# Changing a minibinder against a DUF86 domain-containing protein

The target was a DUF86 domain-containing protein.

Target sequence: MRDLKIYFHDILDSINLIEKYISGKKEQDFIDDIQLQDSVIRRLEIIGEAVKHIPESIRNQNLSIPWRQIAGLRDMLIHEYFGIKMSRVWKILIENLSELKNTIICLIVEKNDEDRY

Starting binder: SKEKKRERKRSLRQLMHNPEIKEYQKRIQQAKTKEEKIEIAIDLINALLKKLGLEPLSEEEIEEAKKALMAAEVKEILRVIIQIVYEMIDKRLQ

The two are predicted to dock like this:
Amino acid sequence: MRDLKIYFHDILDSINLIEKYISGKKEQDFIDDIQLQDSVIRRLEIIGEAVKHIPESIRNQNLSIPWRQIAGLRDMLIHEYFGIKMSRVWKILIENLSELKNTIICLIVEKNDEDRY
Amino acid sequence: SKEKKRERKRSLRQLMHNPEIKEYQKRIQQAKTKEEKIEIAIDLINALLKKLGLEPLSEEEIEEAKKALMAAEVKEILRVIIQIVYEMIDKRLQ
Repeated sequence: MRDLKIYFHDILDSINLIEKYISGKKEQDFIDDIQLQDSVIRRLEIIGEAVKHIPESIRNQNLSIPWRQIAGLRDMLIHEYFGIKMSRVWKILIENLSELKNTIICLIVEKNDEDRY
Repeated sequence: SKEKKRERKRSLRQLMHNPEIKEYQKRIQQAKTKEEKIEIAIDLINALLKKLGLEPLSEEEIEEAKKALMAAEVKEILRVIIQIVYEMIDKRLQ
């Protein structure tokens, strides 16, 4: 059984990298920069895979997060053929990542608190 | 009392989605110096404690929080904030 904190840290680290990559960028900068797109997409694939390992009991306590959409990121990114794909990716970055980050940080702190007893 | 602590900790997780709380996080991200980020972080901690129905940080506790925040990397500030609030929940509801 793998420690959930490993998956939490994978998610958090990937979000922090994405935030660094897009810092000071606008949507059009992202759409115009294939190298930036590839870097972000790689981090999103890691996030999507790690989220699949979060138990349903935890996900049910955090329903403001679109867990199914996030878990499906890899499949969405592989199967998109048209430019609307990148604007949709940008929307996920702007709308969903901060809430996922906040939730993951709380879960890390909560897990550490539980482990003290 | 354990039940009160757990209830407050669950409430904190929900509060992190509150628009006012998110605005503090945006201000921390946008601040130009670490010193500015830490001042906003103290304000965020006290805002969270207030929404949890708990007393704000004392002057001594503010000094301790600033030391912890200054020692942390900028990317870790939010985690340190949440950790401090967890400690205050335990301390206030002891």

All structures here were computer models, and every effect on binding was predicted from them rather than measured.

## Q25L, Q29N and V74D

In the binder's second helix, Gln25 hydrogen-bonded to target Asn102, while Gln29 and Val74 had no steady partners. With these changes, the binder ended up with better predicted binding. Leu25 only grazed Asn102, but binder Leu78 now packed against that residue and binder Arg13 against target Leu107. The new packing may have outweighed the lost hydrogen bonds to Asn102. This mutant became the working design.

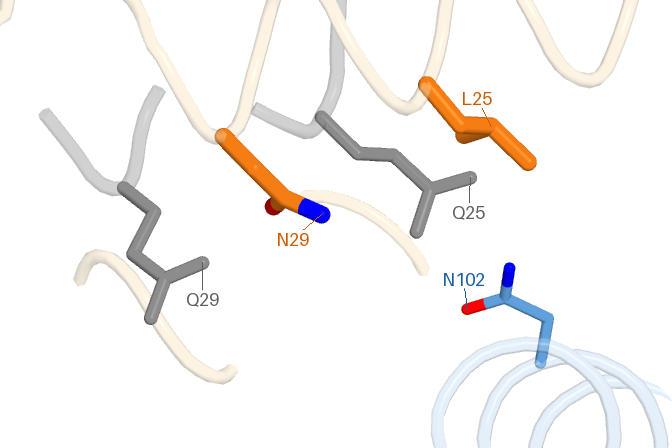
Q25L and Q29N near target Asn102, with old side chains gray, new ones orange and target residues blue. Only one of the repeated predictions is pictured each time, with dashes for its possible hydrogen bonds; a bond that most other predictions lack is treated as absent in the text.

## K51E, P56E and E73D

Binder Lys51, in the third helix, and the loop residues Pro56 and Glu73 made no lasting target contacts. The modeled changes appeared to leave binding about the same. The new acidic side chains found no partners either, which probably explained the indifference. The working design stayed as it was.

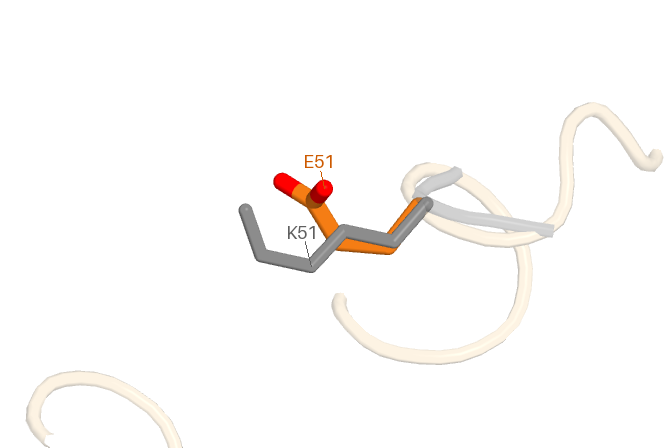
K51E, with no target residue close enough to draw.

## R13Y, K22R and Y86Q

Binder Arg13, in the first helix, hydrogen-bonded to target Gln61, packed on Cys106 and Leu107, and formed a salt bridge with Glu110. Binder Lys22 paired with target Glu99, and Tyr86, in the fifth helix, lay against target Val109, Glu110 and Asp113.

After these changes, the mutant showed a large predicted loss of affinity. The binder shifted, and Arg22 kept its salt bridge, but neutral Tyr13 could not form one and Gln86 hardly reached the target. Losing both a charge pair and a broad aromatic surface was the likely cost.

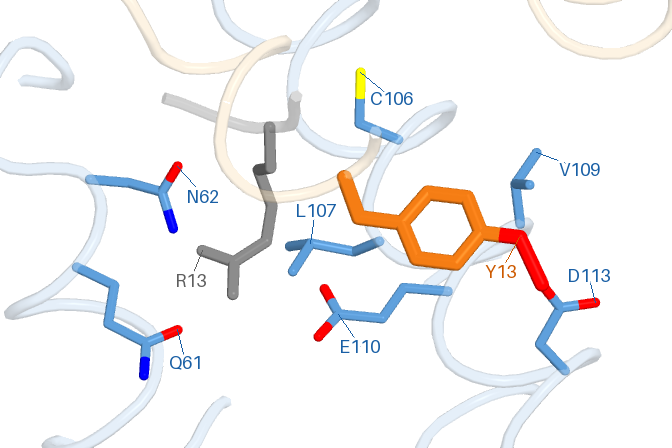
R13Y among target Gln61, Cys106, Leu107, Glu110 and Asp113.

## K9S, L78Q and R79D

Binder Lys9 formed a salt bridge with target Asp113. In the fifth helix, Leu78 packed on target Asn102 and Ile105, and Arg79 brushed the surface nearby. This mutant came out far worse in predicted binding. It could not be placed reliably, so its contacts were unknown, but removing a charge pair and putting a polar group beside Ile105 could both have hurt.

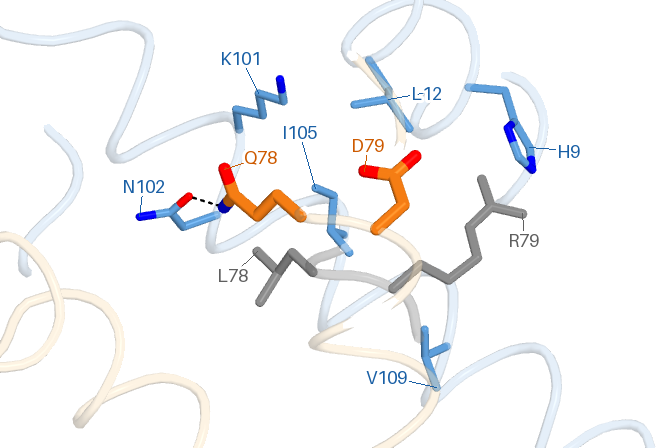
L78Q and R79D near target Asn102, Ile105 and Val109.

## M16G, H17Q and L78Y

Binder Met16 rested on target Cys106, His17 hydrogen-bonded to target Asn62, Ser64 and Glu99, and Leu78 covered target Asn102 and Ile105. In the model, the changes appeared to impair binding severely. No dependable arrangement emerged. Glycine removes side-chain packing and destabilizes helices, while tyrosine may have been too bulky for Leu78's place.

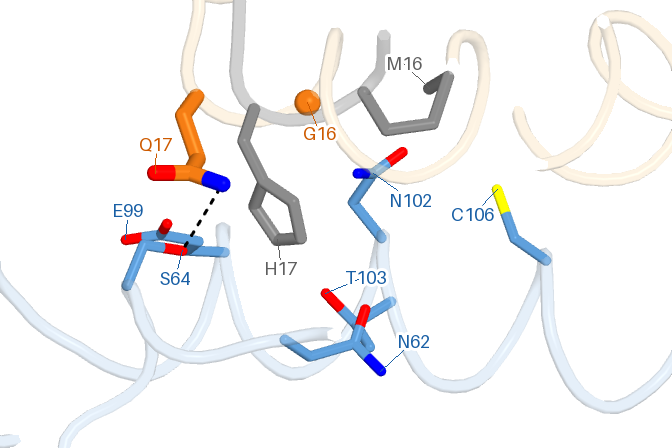
H17Q and M16G near target Asn62, Ser64, Glu99 and Cys106.

## Q14L, L25G and K32E

Binder Gln14 hydrogen-bonded to the backbone of target Gln61, Leu25 grazed target Asn102, and Lys32 had no steady partner. Predicted affinity fell far below that of the working design. None of the new residues held a contact, and binder Leu78 and Ile82 lost their packing on target Asn102 and Cys106. The missing hydrogen bond and a glycine within the second helix may both have contributed.

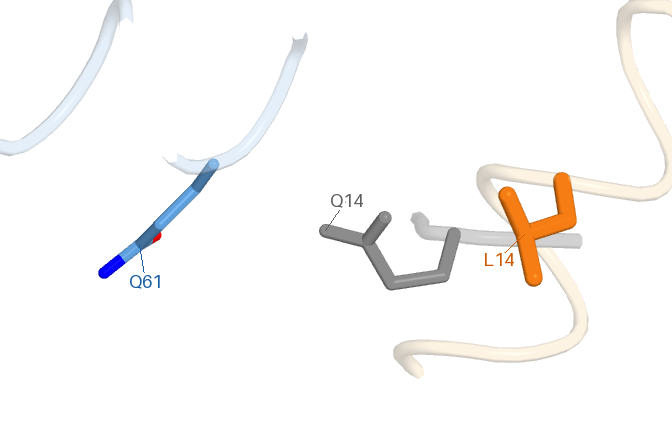
Q14L beside target Gln61.

## K2R, K9E and M16I

Binder Lys2 skimmed target Tyr117, Lys9 paired with target Asp113, and Met16 lay on target Cys106. This mutant ended up with weaker predicted binding. Ile16 still packed on Cys106, but Glu9 put a negative charge next to target Glu110 and Asp113. Turning attraction into repulsion was the likeliest cause, although binder Lys5 picked up a salt bridge to Asp113.

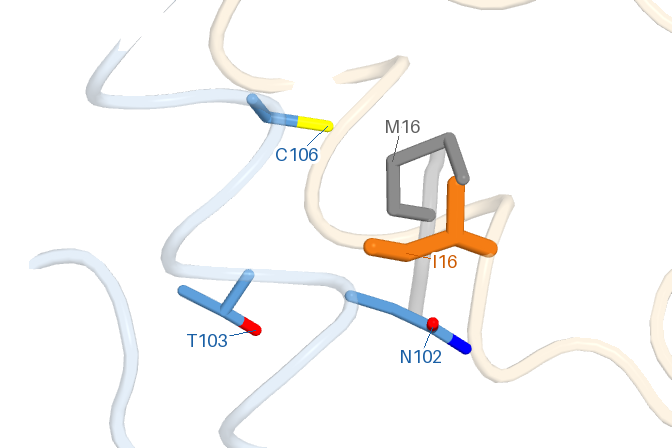
M16I near target Asn102, Thr103 and Cys106.

## E7Y, S11V and R79L

Binder Glu7 and Ser11 had no steady contacts, and Arg79 lightly touched target His9, Leu12, Ile105 and Val109. The modeled changes appeared to enhance binding.

Tyr7 and Val11 made no steady contacts either, and Leu79 only brushed Val109. However, the binder shifted so that its own Leu12 packed on target Cys106, Val109 and Glu110, while its Lys9 lost the salt bridge to Asp113. The benefit probably came indirectly through this new seating, and no single change could be credited. The mutant became the working design.

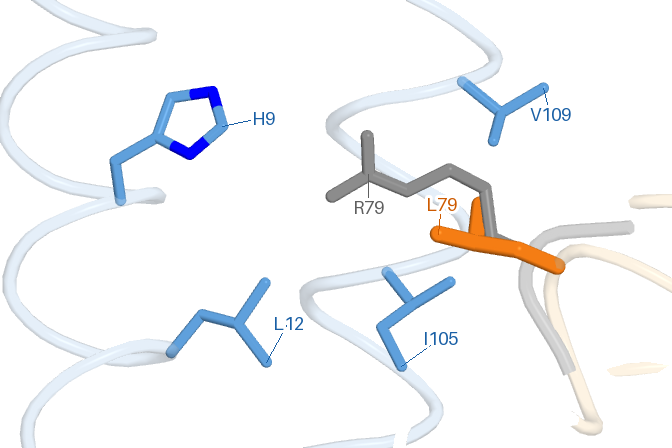
R79L near target His9, Leu12, Ile105 and Val109.

## R8F, L12H and R13T

Binder Arg8 now hydrogen-bonded to target Tyr117, Leu12 covered target Cys106, Val109 and Glu110, and Arg13 held target Gln61 and Glu110. After the changes, predicted affinity was on a par with the working design, which was retained. Thr13 made no steady contact, but the binder moved, letting Phe8 take over Leu12's patch while His12 hydrogen-bonded to target Thr103. Covering the same patch with another hydrophobic residue may have offset the losses.

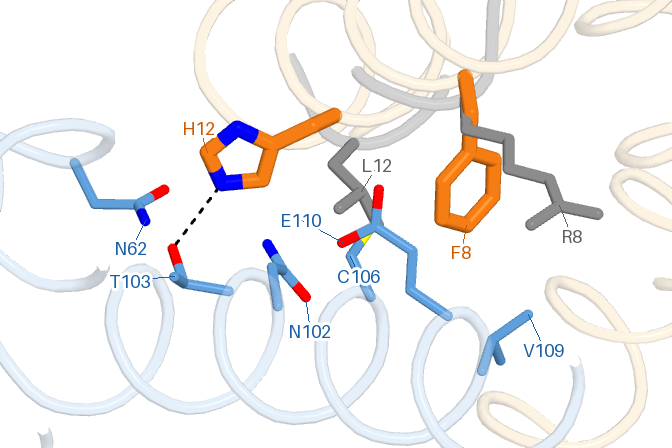
L12H and R8F near target Thr103, Cys106, Val109 and Glu110, with the old binder laid onto the new pose.

## R8N, K22F and Y86F

Binder Arg8 reached target Tyr117, and Lys22 bonded to target Ser64 and Glu99. Binder Tyr86 packed on target Val109 and Asp113 and hydrogen-bonded to the latter. This mutant was predicted to bind less well. Asn8 found Asp113, but Phe22 could not form a salt bridge, and Phe86, lacking the hydroxyl, kept only Val109. The lost polar contacts probably mattered.

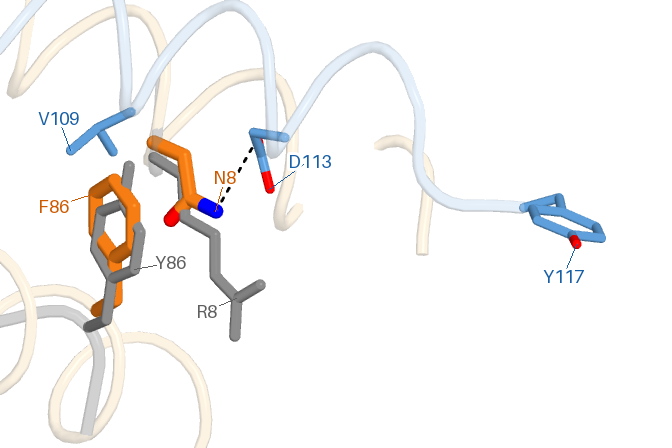
Y86F and R8N near target Val109, Asp113 and Tyr117.

## R13T, H17T and L79I

Binder Arg13 and His17 both hydrogen-bonded to target Gln61, Arg13 also paired with target Glu110, and Leu79 brushed target Val109. Modeled binding was greatly impaired. Ile79 packed on target Leu12, Ile105 and Ile108, but neither threonine held a contact, and the shifted binder's Leu12 left Val109 and Glu110. R13T had been tolerated alongside Phe8 and His12, so its cost seemed to depend on the accompanying changes.

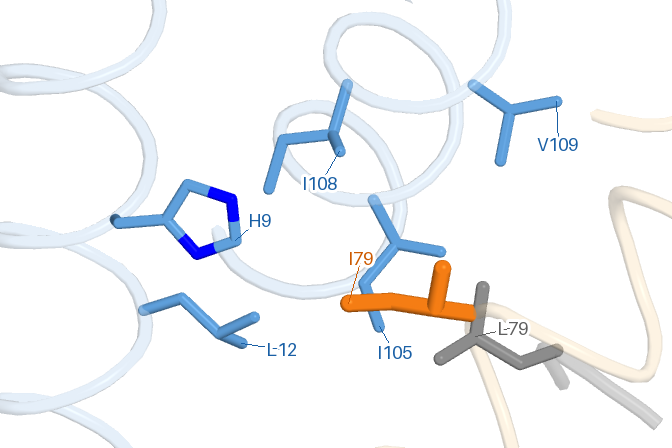
L79I near target Leu12, Ile105 and Ile108.

## R13Q, I82T and Y86W

Binder Arg13 held target Gln61 and Glu110, while Ile82 and Tyr86 shared target Val109, with Tyr86 also bonding to Asp113. The mutant showed a steep drop in predicted affinity. All three new residues packed on the target, but the Glu110 salt bridge and the hydrogen bond from position 86 were gone. The binder also shifted, taking its Leu12 off its patch, a loss the new contacts apparently could not repay.

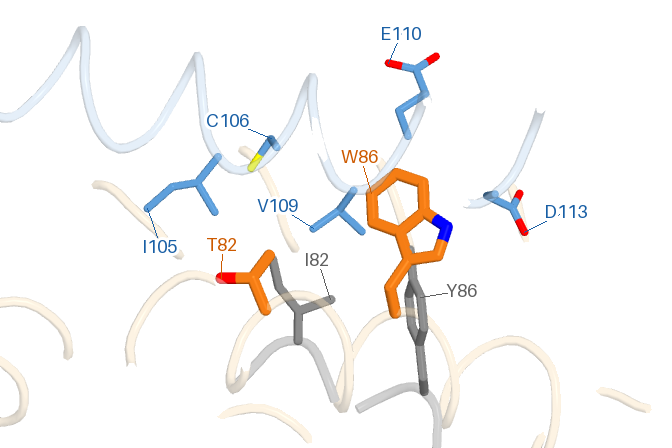
Y86W and I82T near target Ile105, Val109, Glu110 and Asp113.

## K9D, K75Y and L78F

Binder Lys9 only grazed target Glu110, Lys75 leaned on target Asn16, and Leu78 sat on target Asn102 and Ile105. Predicted binding ended up far worse, and the model settled on no reliable placement. Asp9 would have faced an acidic surface, and two aromatic rings may have crowded the contact made by the fifth helix.

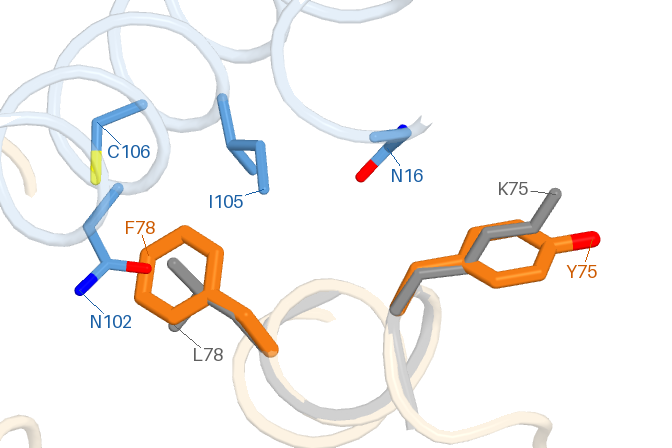
L78F and K75Y near target Asn16, Asn102 and Ile105, with the mutant laid onto the earlier pose.

## R8V, M16F and L78M

Binder Arg8 bonded to target Tyr117, Met16 spanned target Thr103, Cys106 and Leu107, and Leu78 packed on target Asn102 and Ile105. The changes appeared to impair modeled binding. In a shifted pose, Val8 had no partner, Phe16 lay on Asn102 instead, and Met78 made only glancing contact. Side-chain shape seemed to matter as well as hydrophobicity.

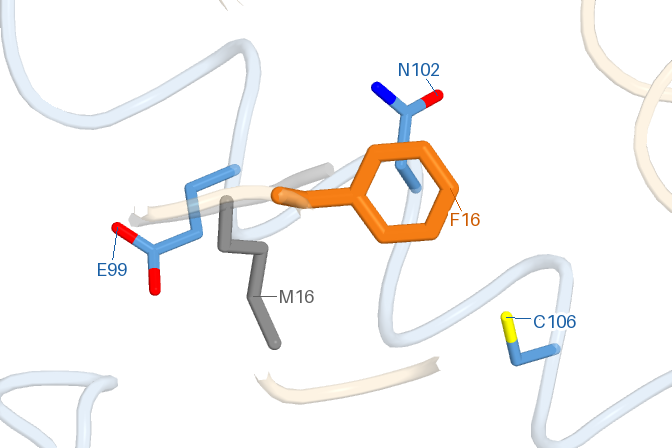
M16F near target Glu99, Asn102 and Cys106, with the old binder laid onto the new pose.

## L12V, M16Y and L25T

Binder Leu12 and Met16 both packed around target Cys106, and Leu25 by now rested on target Asn102. The changes brought a large predicted loss of affinity. No trustworthy pose was found. Valine and threonine are shorter than leucine and less suited to helices, and tyrosine may not have fitted where flexible methionine did.

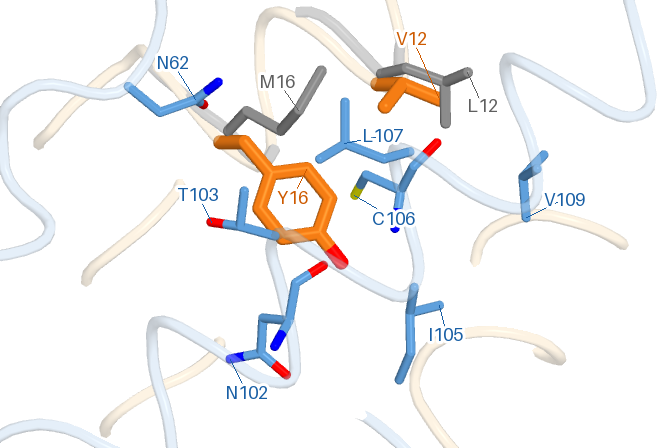
M16Y and L12V near target Thr103, Cys106, Leu107 and Val109, with the mutant laid onto the earlier pose.

## R8L, H17E and Y86F

Binder Arg8, His17 and Tyr86 hydrogen-bonded to target Tyr117, Gln61 and Asp113, respectively. This mutant was expected to bind far worse. All three bonds disappeared, although Phe86 still packed on the target. Glu17 bonded to target Asn102 but sat near the like-charged Glu99, and binder Leu12 slid off its patch. Repulsion and displacement plausibly added to the cost.

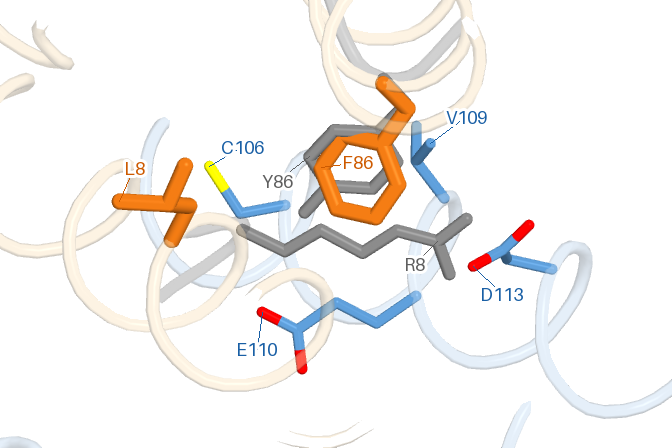
Y86F and R8L near target Val109, Glu110 and Asp113, with the old binder laid onto the new pose.

## R13M, L15Y and Y86S

Binder Arg13 held target Gln61 and Glu110, Leu15 packed on target Cys106, and Tyr86 covered target Val109 and Asp113. Modeled binding was severely impaired, and the binder's position was left uncertain. Methionine could not supply arginine's charge, and serine was probably too small to replace tyrosine's packing.

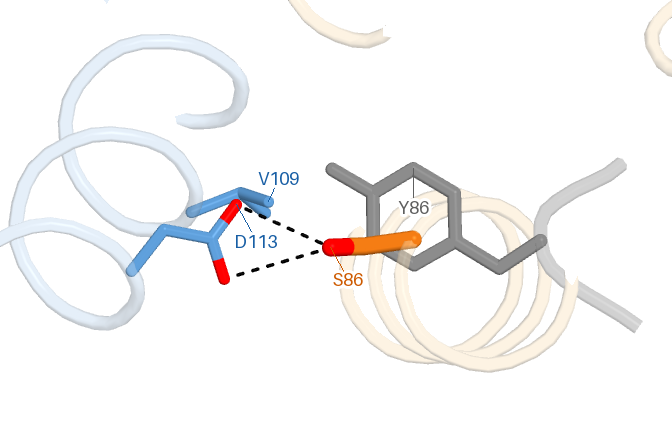
Y86S near target Val109 and Asp113.

## L12W, H17Y and K22Q

Binder Leu12 covered target Cys106, Val109 and Glu110, His17 bonded to target Gln61, and Lys22 held target Ser64 and Glu99. Predicted affinity dropped far below the working design's. The binder shifted and Trp12 moved to target Thr103, much as His12 had, but without a Phe8 to take over the vacated patch. Tyr17 and Gln22 contributed little, and binder Arg13 lost both partners, probably compounding the damage.

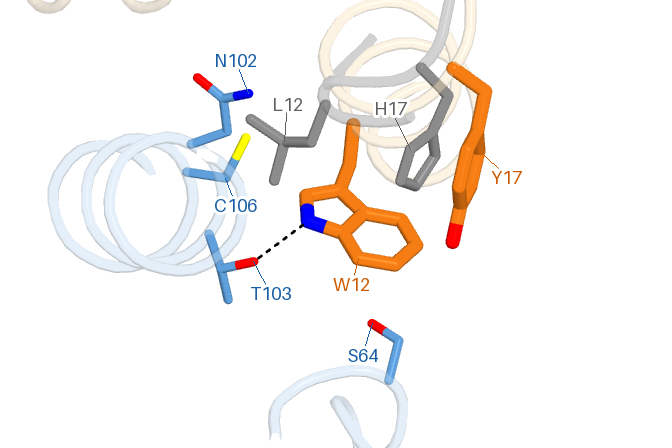
L12W and H17Y near target Ser64, Thr103 and Cys106, with the old binder laid onto the new pose.

## R8N, L78A and L79G

Binder Arg8 bonded to target Tyr117, Leu78 packed on target Asn102 and Ile105, and Leu79 skimmed target Val109. The mutant ended up with far weaker predicted binding and no credible pose. Shrinking adjacent leucines probably stripped away packing, and glycine may have loosened the fifth helix.

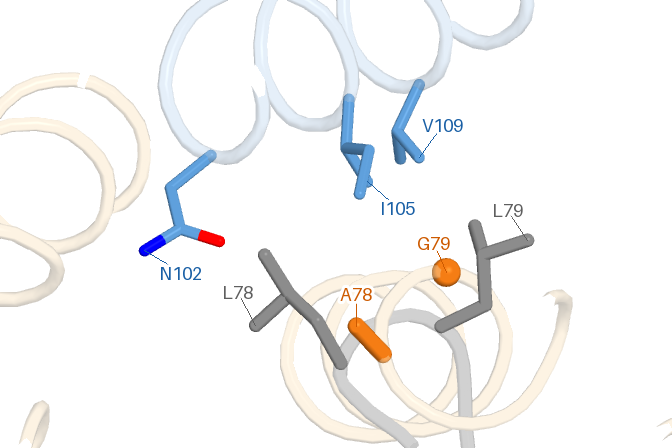
L78A and L79G near target Asn102, Ile105 and Val109.

## The final design

The best design carried Q25L, Q29N and V74D together with E7Y, S11V and R79L. Its interface was modeled with confidence, and it was predicted to bind far better than the starting binder.

Final binder: SKEKKRYRKRVLRQLMHNPEIKEYLKRINQAKTKEEKIEIAIDLINALLKKLGLEPLSEEEIEEAKKALMAAEDKEILLVIIQIVYEMIDKRLQ

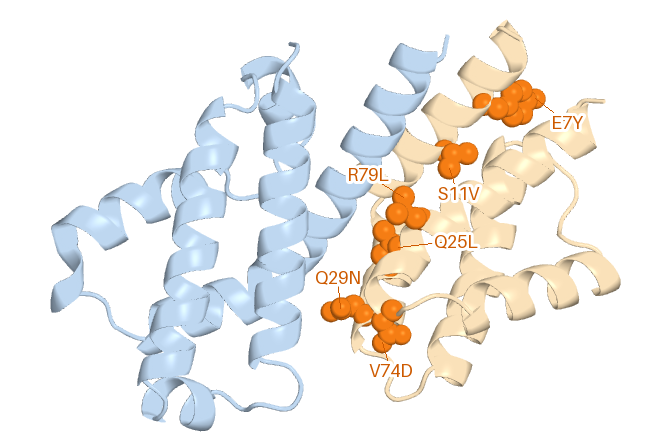
The final complex, with the target pale blue, the binder pale orange and side chains that differ from the start as orange spheres.

## What this target wants from a binder

The predictions favored hydrophobic cover along the target helix from Asn102 to Val109. Binder Leu12, Leu15 and Met16 surrounded target Cys106, Leu25 and Leu78 met Asn102, Leu78 also covered Ile105, and Ile82 lay on Val109. Leucine-sized or flexible side chains suited this surface, although Phe8 could stand in for Leu12 in a shifted pose.

Around that core, the models favored positive charges and hydrogen-bond donors: binder Arg13 for target Glu110, Lys22 for Glu99, His17 for the Gln61 backbone, Arg8 for Tyr117, and Tyr86, with both ring and hydroxyl, for Val109 and Asp113.

They disfavored acidic residues at binder positions 9 and 17, glycine in the contacting helices, and shifts that left the Cys106 and Val109 patch uncovered. Every mutant that replaced Met16, Leu78 or Tyr86 had weaker predicted binding. Because changes always came in threes, these preferences remained inferences rather than isolated effects.